Engineer: The target is the bacterial penicillinase repressor: MTEQNISLTNTEWNLMECLWEASPRTGREATDYLQKNVGWTRSTTLTMLRRMTEKGLIRCEEKDGMKVYSPLIMREDAVIKETDDFINRVYKGSVSLMMSAITKKQELTKEEIEALYAILREAEEGKK

The starting nanobody, numbered sequentially along its chain, is: EVQLVESGGGLVQAGGSLRLSCVASGITSGLILVAWYRQPPGNERDWVATIYYDATNYADSVKGRFTVSRDNAKNTLYLQMNSLEPEDTATYYCWDYFRDIWGQGTLVTVSS

Predicted starting complex, target first:
């Protein structure tokens, strides 16, 4: 029950990137893209197109007698969800723990630090 | 804390209609991407319909018979089910994509 998760998996993300890059696409166009960029077989791509259609996150329509596929959700909204899921899963919902991990492994430039401050200040002011 | 509660299920004759409701409580922003799923007895949960902003998407098995809609002033998702068939018998669930939460389900039984 609870294991029936309809959020995007890593494999499903590959398909969404294909459709966000250009849509609508025929199954052949998706197959060509995913074979070149990810190494998927035609069978894998067609199976994933069917599964994602059955999840309701992509749309399958007929155009000129051919099935075409397009994303239902915008990439930006999917990114927000994936980011939130990652923070909750890996950092137990703690943004500060995530930032601590990032600063320990990366040499942030002064420009990057100033950009982060600007983002945080804008978020703080949006809470007026 | 956000909760989803479905209602409107019941017993209906084939060819009949039902309207399901899914009320969200505890939300501070509207419902953006929400969906109906159904689980027939002894089977896996199947997608039925999705609404994302103003865009709708339907499983082939329900196109033309089911209509999904949303009233964000009431934080409510609706599923209007017409021309019901015995194969539509299932527990119906609503699901919120961004919050990754499910309702408890409402049982729909369609008799022939």
């Amino acid at each position: 029950m609870t294991e029936q998760n309809i959020s995007l998996t890593n494999t499903e993300w590959n398909l969404m990137e294909c459709l966000w890059e250009a849509s609508p696409r025929t199954g052949r166009e998706a197959t060509d893209y995913l074979q070149k960029n990810v190494g998927w077989t035609r069978s894998t791509t067609l199976t994933m197109l069917r599964r994602m259609t059955e999840k309701g996150l992509i749309r399958c329509e007929e155009k000129d007698g051919m099935k075409v596929y397009s994303p239902l959700i915008m990439r930006e909204d999917a990114v927000i969800k994936e980011t939130d899921d990652f923070i909750n899963r890996v950092y137990k919902g703690s943004v500060s723990l995530m930032m601590s991990a990032i600063t320990k492994k990366q040499e942030l430039t002064k420009e990057e630090i100033e950009a982060l401050y600007a983002i945080l200040r804008e978020a703080e002011e949006g809470k007026k | 804390e956000v909760q989803l509660v479905e209602s409107g299920g019941g017993l209906v004759q084939a060819g009949g209609s039902l309207r399901l409701s899914c009320v969200a409580s505890g939300i501070t922003s509207g419902l953006i991407l929400v969906a109906w799923y159904r689980q027939p007895p002894g089977n896996e949960r199947d997608w039925v319909a999705t609404i994302y902003y103003d865009a709708t998407n339907y499983a082939d098995s329900v196109k033309g018979r089911f209509t999904v809609s949303r009233d964000n002033a009431k934080n409510t998702l609706y599923l209007q089910m017409n021309s019901l068939e015995p194969e539509d018998t299932a527990t119906y669930y609503c699901w919120d994509y961004f919050r990754d939460i499910w309702g408890q389900g409402t049982l729909v039984t369609v008799s022939s």

Analyst: Every structure and outcome here is a computed view of the interface, not a lab measurement.

Engineer: In the first round, would the binder changes p.Ala55Phe/p.Thr56Ile/p.Asp100Gly be a gain or a loss for binding?

Analyst: A large predicted loss. Binder Ala55 and Thr56 in CDR2 only graze target Arg59, as Asp100 in CDR3 grazes target Lys81. The variant has no reliable pose, so contacts cannot identify the culprit.

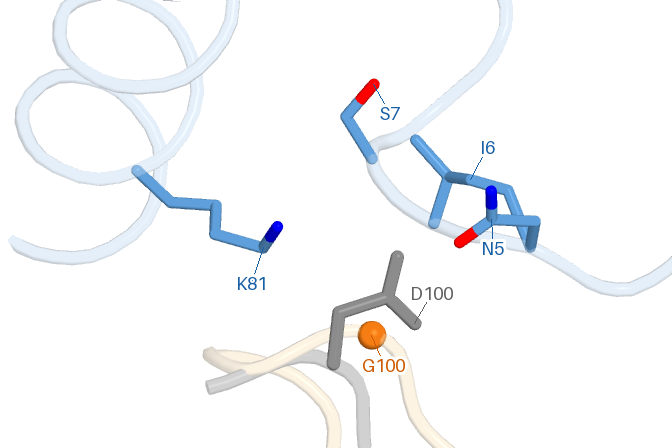
The p.Asp100Gly change, old side chain gray and new orange, with target Asn5, Ile6 and Lys81 in blue. In every panel, a dashed line is a polar contact in that particular model; the description keeps to bonds found in a majority of the models.

Engineer: Would swapping the incumbent for p.Tyr52Phe/p.Ala55Arg/p.Tyr97Phe improve our hit?

Analyst: No, a major setback is predicted, with no dependable placement. Binder Tyr52 hydrogen-bonds to target Asp77 and the Met74 backbone. Phenylalanine lacks the hydroxyl for that, a plausible cause, though the other changes may contribute.

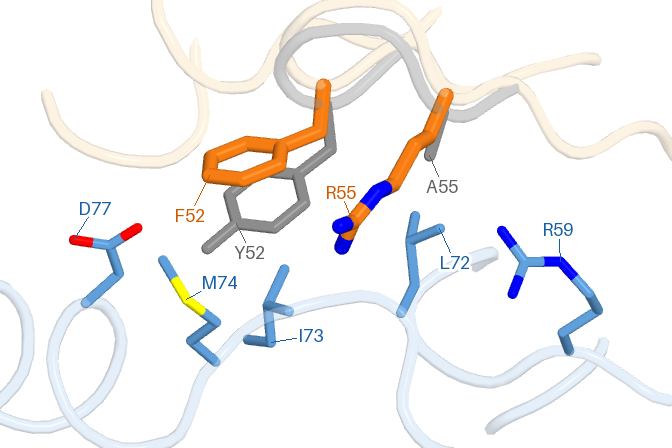
The p.Tyr52Phe/p.Ala55Arg changes overlaid on the earlier pose, near target Arg59, Met74 and Asp77.

Engineer: I'm worried p.Ala55Leu/p.Tyr97Ile/p.Asp100Leu might wreck binding. Should I be?

Analyst: Yes, binding is predicted to worsen sharply. The variant removes the binder's Tyr97 ring, which rests against target Lys81, and puts greasy leucines at two marginal contacts. No clear pose emerges to separate these effects.

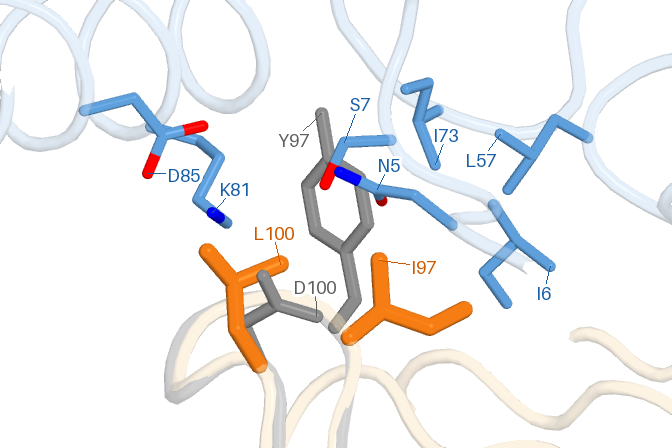
The p.Tyr97Ile/p.Asp100Leu changes overlaid on the earlier pose, near target Ile6, Ile73 and Lys81.

Engineer: How does p.Tyr53Arg/p.Tyr97Phe/p.Asp100Ser affect the thermodynamic favourability of binding?

Analyst: It goes down steeply in the prediction, and the pose becomes uncertain. Binder Tyr53 brushes target Met74 and Asp77. A flexible, charged arginine may suit that spot poorly, but this round isolates nothing.

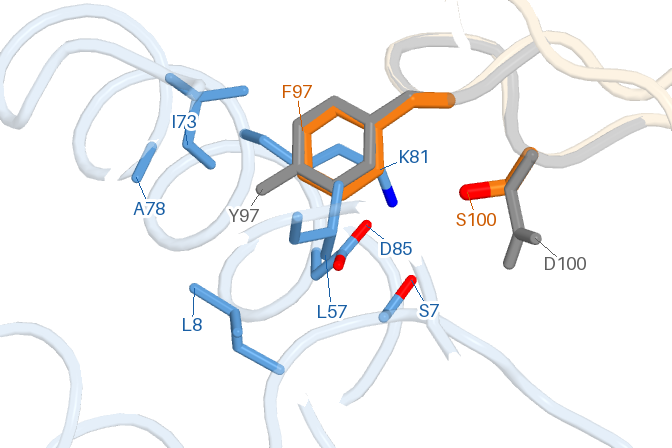
The p.Tyr97Phe/p.Asp100Ser changes overlaid on the earlier pose, near target Ile73, Lys81 and Asp85.

Engineer: Is p.Tyr53Val/p.Asn57His/p.Trp95Leu a gain or a loss?

Analyst: A heavy computed loss, without a settled pose. Binder Asn57 hydrogen-bonds to the target backbone at Gly56 and Ile58, a geometry histidine may not reproduce. Two binder aromatics also disappear, including Trp95 against target Ile6, so the cause stays open.

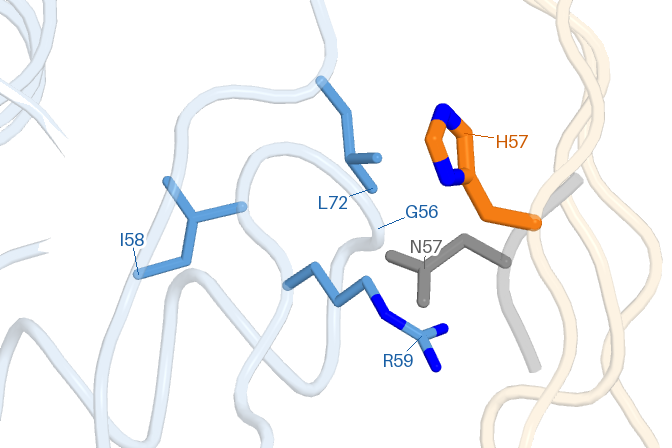
The p.Asn57His change beside target Gly56, Ile58, Arg59 and Leu72.

Engineer: Would p.Leu33Glu/p.Thr56Tyr/p.Asp100Tyr improve on the incumbent?

Analyst: No, it is a severe predicted setback, with no trustworthy pose. Binder Leu33 in CDR1 nestles against target Leu57 and Ile73. Burying a charge there could be costly, as could either bulky new tyrosine.

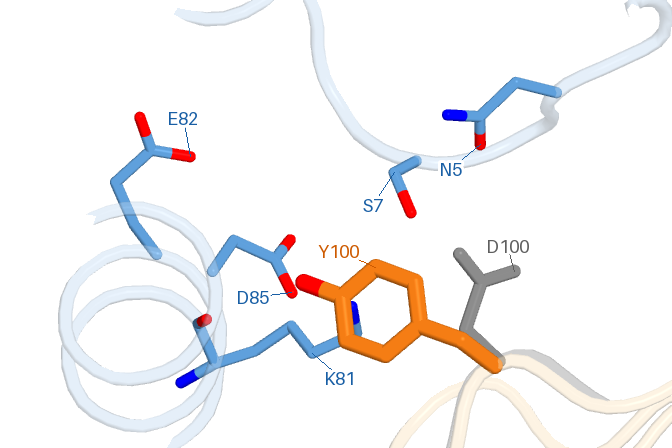
The p.Asp100Tyr change overlaid on the earlier pose, near target Asn5, Lys81 and Asp85.

Engineer: Should I worry about p.Asp100Tyr alone?

Analyst: Yes, predicted binding is far worse. A glancing contact with target Lys81 gives way to no credible placement, perhaps because the ring lacks room. This change could account for the previous round by itself.

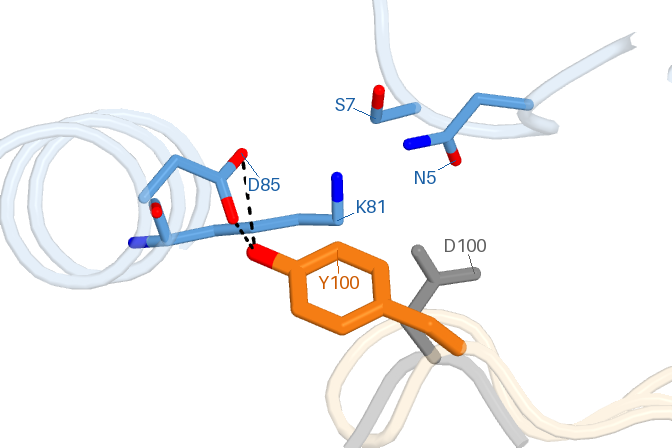
The p.Asp100Tyr change beside target Asn5, Ser7, Lys81 and Asp85.

Engineer: What happens to the favourability of binding with p.Leu33Pro/p.Tyr52Gly/p.Tyr53Asn?

Analyst: It is computed to fall sharply, leaving the pose unresolved. Glycine removes the binder's Tyr52 ring from target Leu72, Ile73, Met74 and Asp77, while proline could distort CDR1. Any of the three changes might contribute.

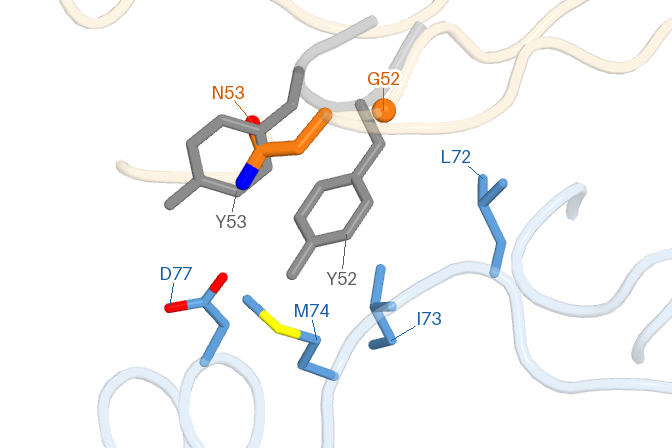
The p.Tyr52Gly/p.Tyr53Asn changes overlaid on the earlier pose, near target Leu72, Met74 and Asp77.

Engineer: Would p.Asp100Ser alone be a gain or a loss?

Analyst: A predicted gain, and it becomes the incumbent. Where aspartate only skims target Lys81, serine hydrogen-bonds to it. A small, well-placed polar group apparently serves better here than an opposite charge. The fourth round's loss therefore probably involves its other changes.

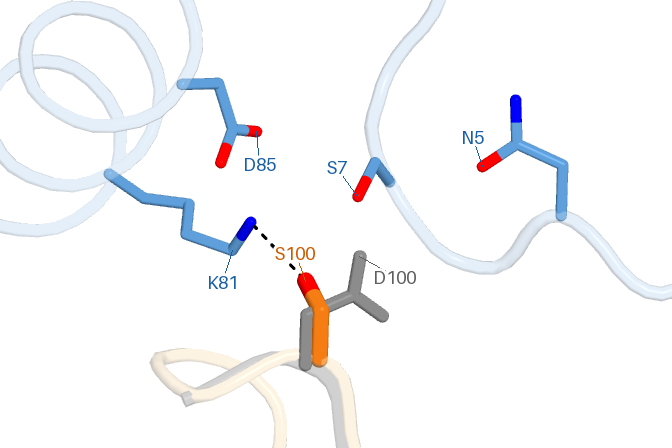
The p.Asp100Ser change beside target Asn5, Ser7, Lys81 and Asp85.

Engineer: Would adding p.Trp95His to this incumbent improve our hit?

Analyst: No, it is modelled as a lateral move and is not kept. The smaller ring still lies against target Ile6. Elsewhere, contacts trade off: binder Asn57, for example, gains a hydrogen bond to target Arg59 and loses one to target Ile58.

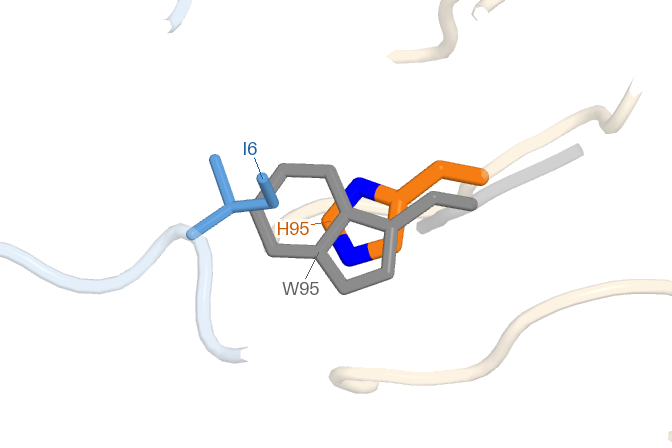
The p.Trp95His change beside target Ile6.

Engineer: I'm worried about p.Tyr52Asp/p.Tyr97Phe/p.Phe98Met. Should I be?

Analyst: Yes, much weaker binding is expected, with no convincing pose. Aspartate probably cannot cover the target's Leu72 to Met74 stretch as binder Tyr52 does. However, the binder also loses its Tyr97 hydroxyl and its Phe98 ring, which meets target Asp77 and Lys81.

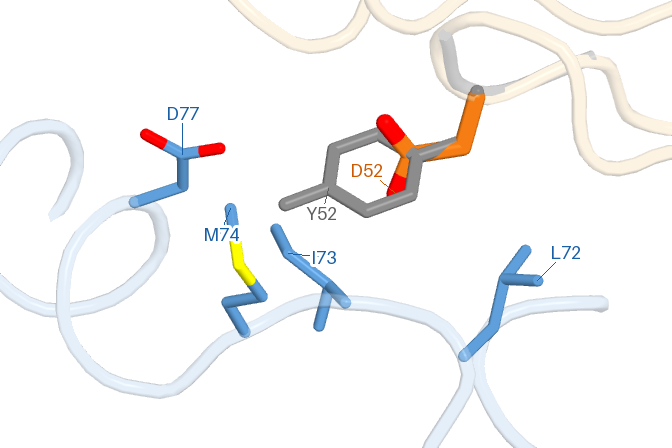
The p.Tyr52Asp change overlaid on the earlier pose, near target Leu72, Met74 and Asp77.

Engineer: How is binding favourability affected by p.Thr28Ser/p.Trp95His/p.Ser100Asn?

Analyst: It is essentially unaffected in the prediction, so the incumbent stays. Binder position 28 makes no lasting contact either way, and His95 still meets target Ile6. Binder Asn100 trades serine's hydrogen bond for faint contacts with target Glu3 through Ile6 and Lys81.

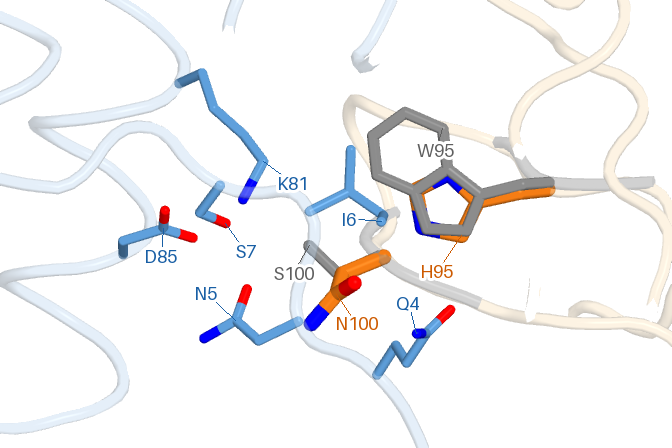
The p.Trp95His/p.Ser100Asn changes beside target Gln4, Asn5, Ile6 and Lys81.

Engineer: And p.Gly30Arg/p.Trp95His/p.Ser100Asn, gain or loss?

Analyst: A predicted gain, and all three changes carry forward. Binder His95 stays on target Ile6, Asn100 settles against target Asn5 in place of serine's bond to target Lys81, and binder Trp102 gains a hydrogen bond to the target's Gln4 backbone. Only binder positions 28 and 30 differ from the previous round. That suggests Arg30 helps, but it makes no steady contact, so how is unclear.

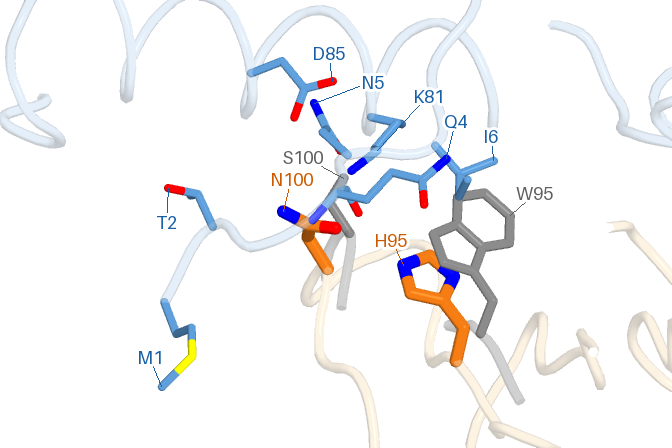
The p.Trp95His/p.Ser100Asn changes with target Thr2, Gln4, Asn5, Ile6 and Lys81.

Engineer: Would swapping this incumbent for its p.Phe98Tyr variant be an improvement?

Analyst: No, a large setback is predicted. Binder Phe98 presses against Asp77 and Lys81 on a target helix, whereas the variant cannot be placed reliably. The added hydroxyl may be crowded or buried without a partner.

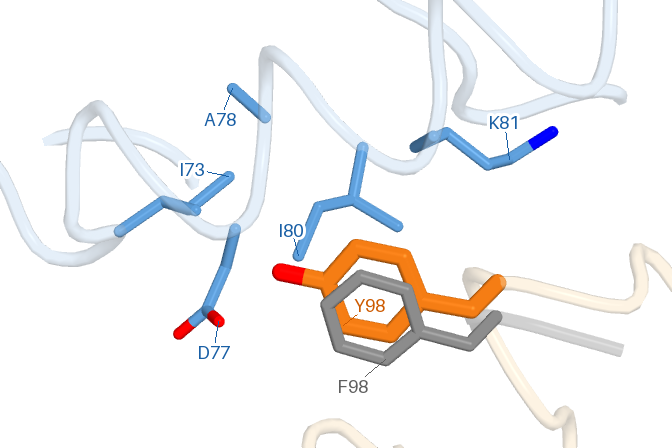
The p.Phe98Tyr change beside target Asp77, Ile80 and Lys81.

Engineer: Should I fear that p.Thr50Asp wrecks binding?

Analyst: Yes, modelled binding worsens greatly, and no firm pose remains. Binder Thr50 sits against target Leu72, and a carboxylate probably pays too much to shed water beside that hydrophobic side chain.

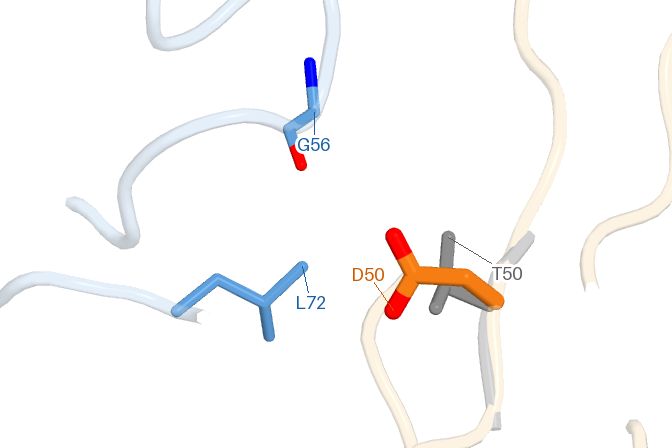
The p.Thr50Asp change overlaid on the earlier pose, near target Gly56 and Leu72.

Engineer: What does p.Asn100Trp do to the favourability of binding?

Analyst: It is predicted to drop steeply. Binder Asn100 fits against target Asn5, but tryptophan leaves the pose in doubt. Like tyrosine earlier, it seems too bulky for this position.

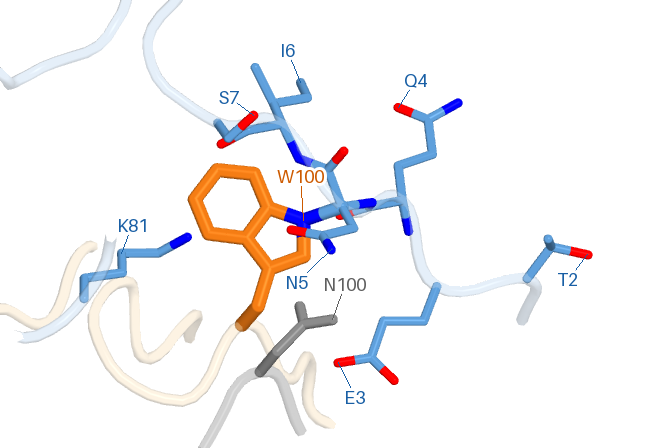
The p.Asn100Trp change beside target Gln4, Asn5, Ile6 and Lys81.

Engineer: Would p.Tyr53Phe be a gain or a loss?

Analyst: A large predicted loss. Binder Tyr53 now leans on target Met74, while phenylalanine merely grazes target Asp77. Binder Tyr97 also loses target Ile73, although binder Trp47 and Asn57 gain packing. The hydroxyl appears to matter, but these shifts do not fully explain so large a drop.

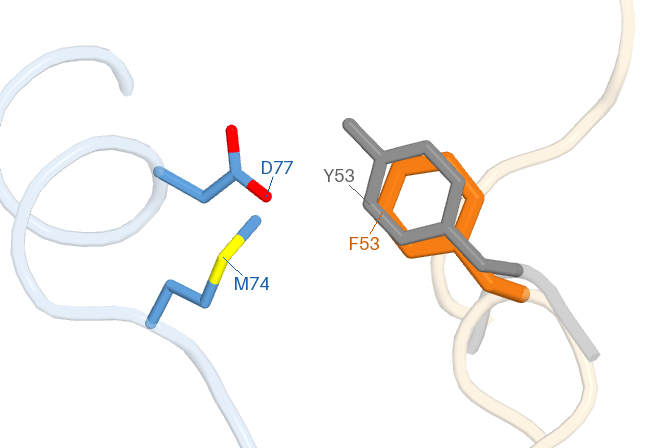
The p.Tyr53Phe change beside target Met74 and Asp77.

Engineer: Which design is best overall?

Analyst: The one carrying p.Gly30Arg/p.Trp95His/p.Asp100Asn relative to the start. It is predicted to bind far better, with moderate confidence in its interface.

Its sequence is: EVQLVESGGGLVQAGGSLRLSCVASGITSRLILVAWYRQPPGNERDWVATIYYDATNYADSVKGRFTVSRDNAKNTLYLQMNSLEPEDTATYYCHDYFRNIWGQGTLVTVSS

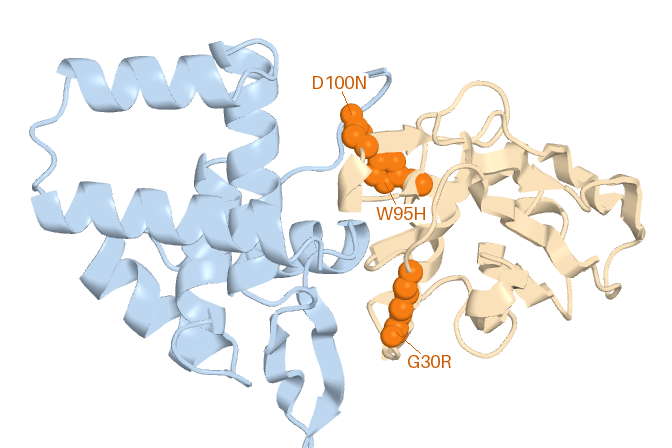
The whole final complex, target pale blue and binder pale orange, with side chains that differ from the start as orange spheres.

Engineer: So what does this target want from a binder?

Analyst: The predictions favour an aromatic core. Binder Tyr52 packs along target Leu72 to Met74 and hydrogen-bonds to target Met74 and Asp77, with binder Tyr53 alongside. Binder Tyr97 and Phe98 lie against target Lys81. Uncharged binder Leu33 and Thr50 cover target Ile73 and Leu72, and framework Trp47 meets target Lys55 and Gly56.

At the target's N-terminal loop, binder Tyr37, Trp102 and a ring at 95, histidine or tryptophan, gather around target Ile6, while binder Arg45 forms a salt bridge with target Glu3. Binder position 100 fares best small, neutral and polar, as serine or asparagine, and Arg30 may help indirectly.

The clearest predicted penalties on the binder are for large aromatics at 100, aspartate at 50, adding a hydroxyl at 98 and removing one at 53. Replacing its Leu33, Tyr52, Asn57 or Tyr97 also looks risky, though that evidence comes only from combined changes.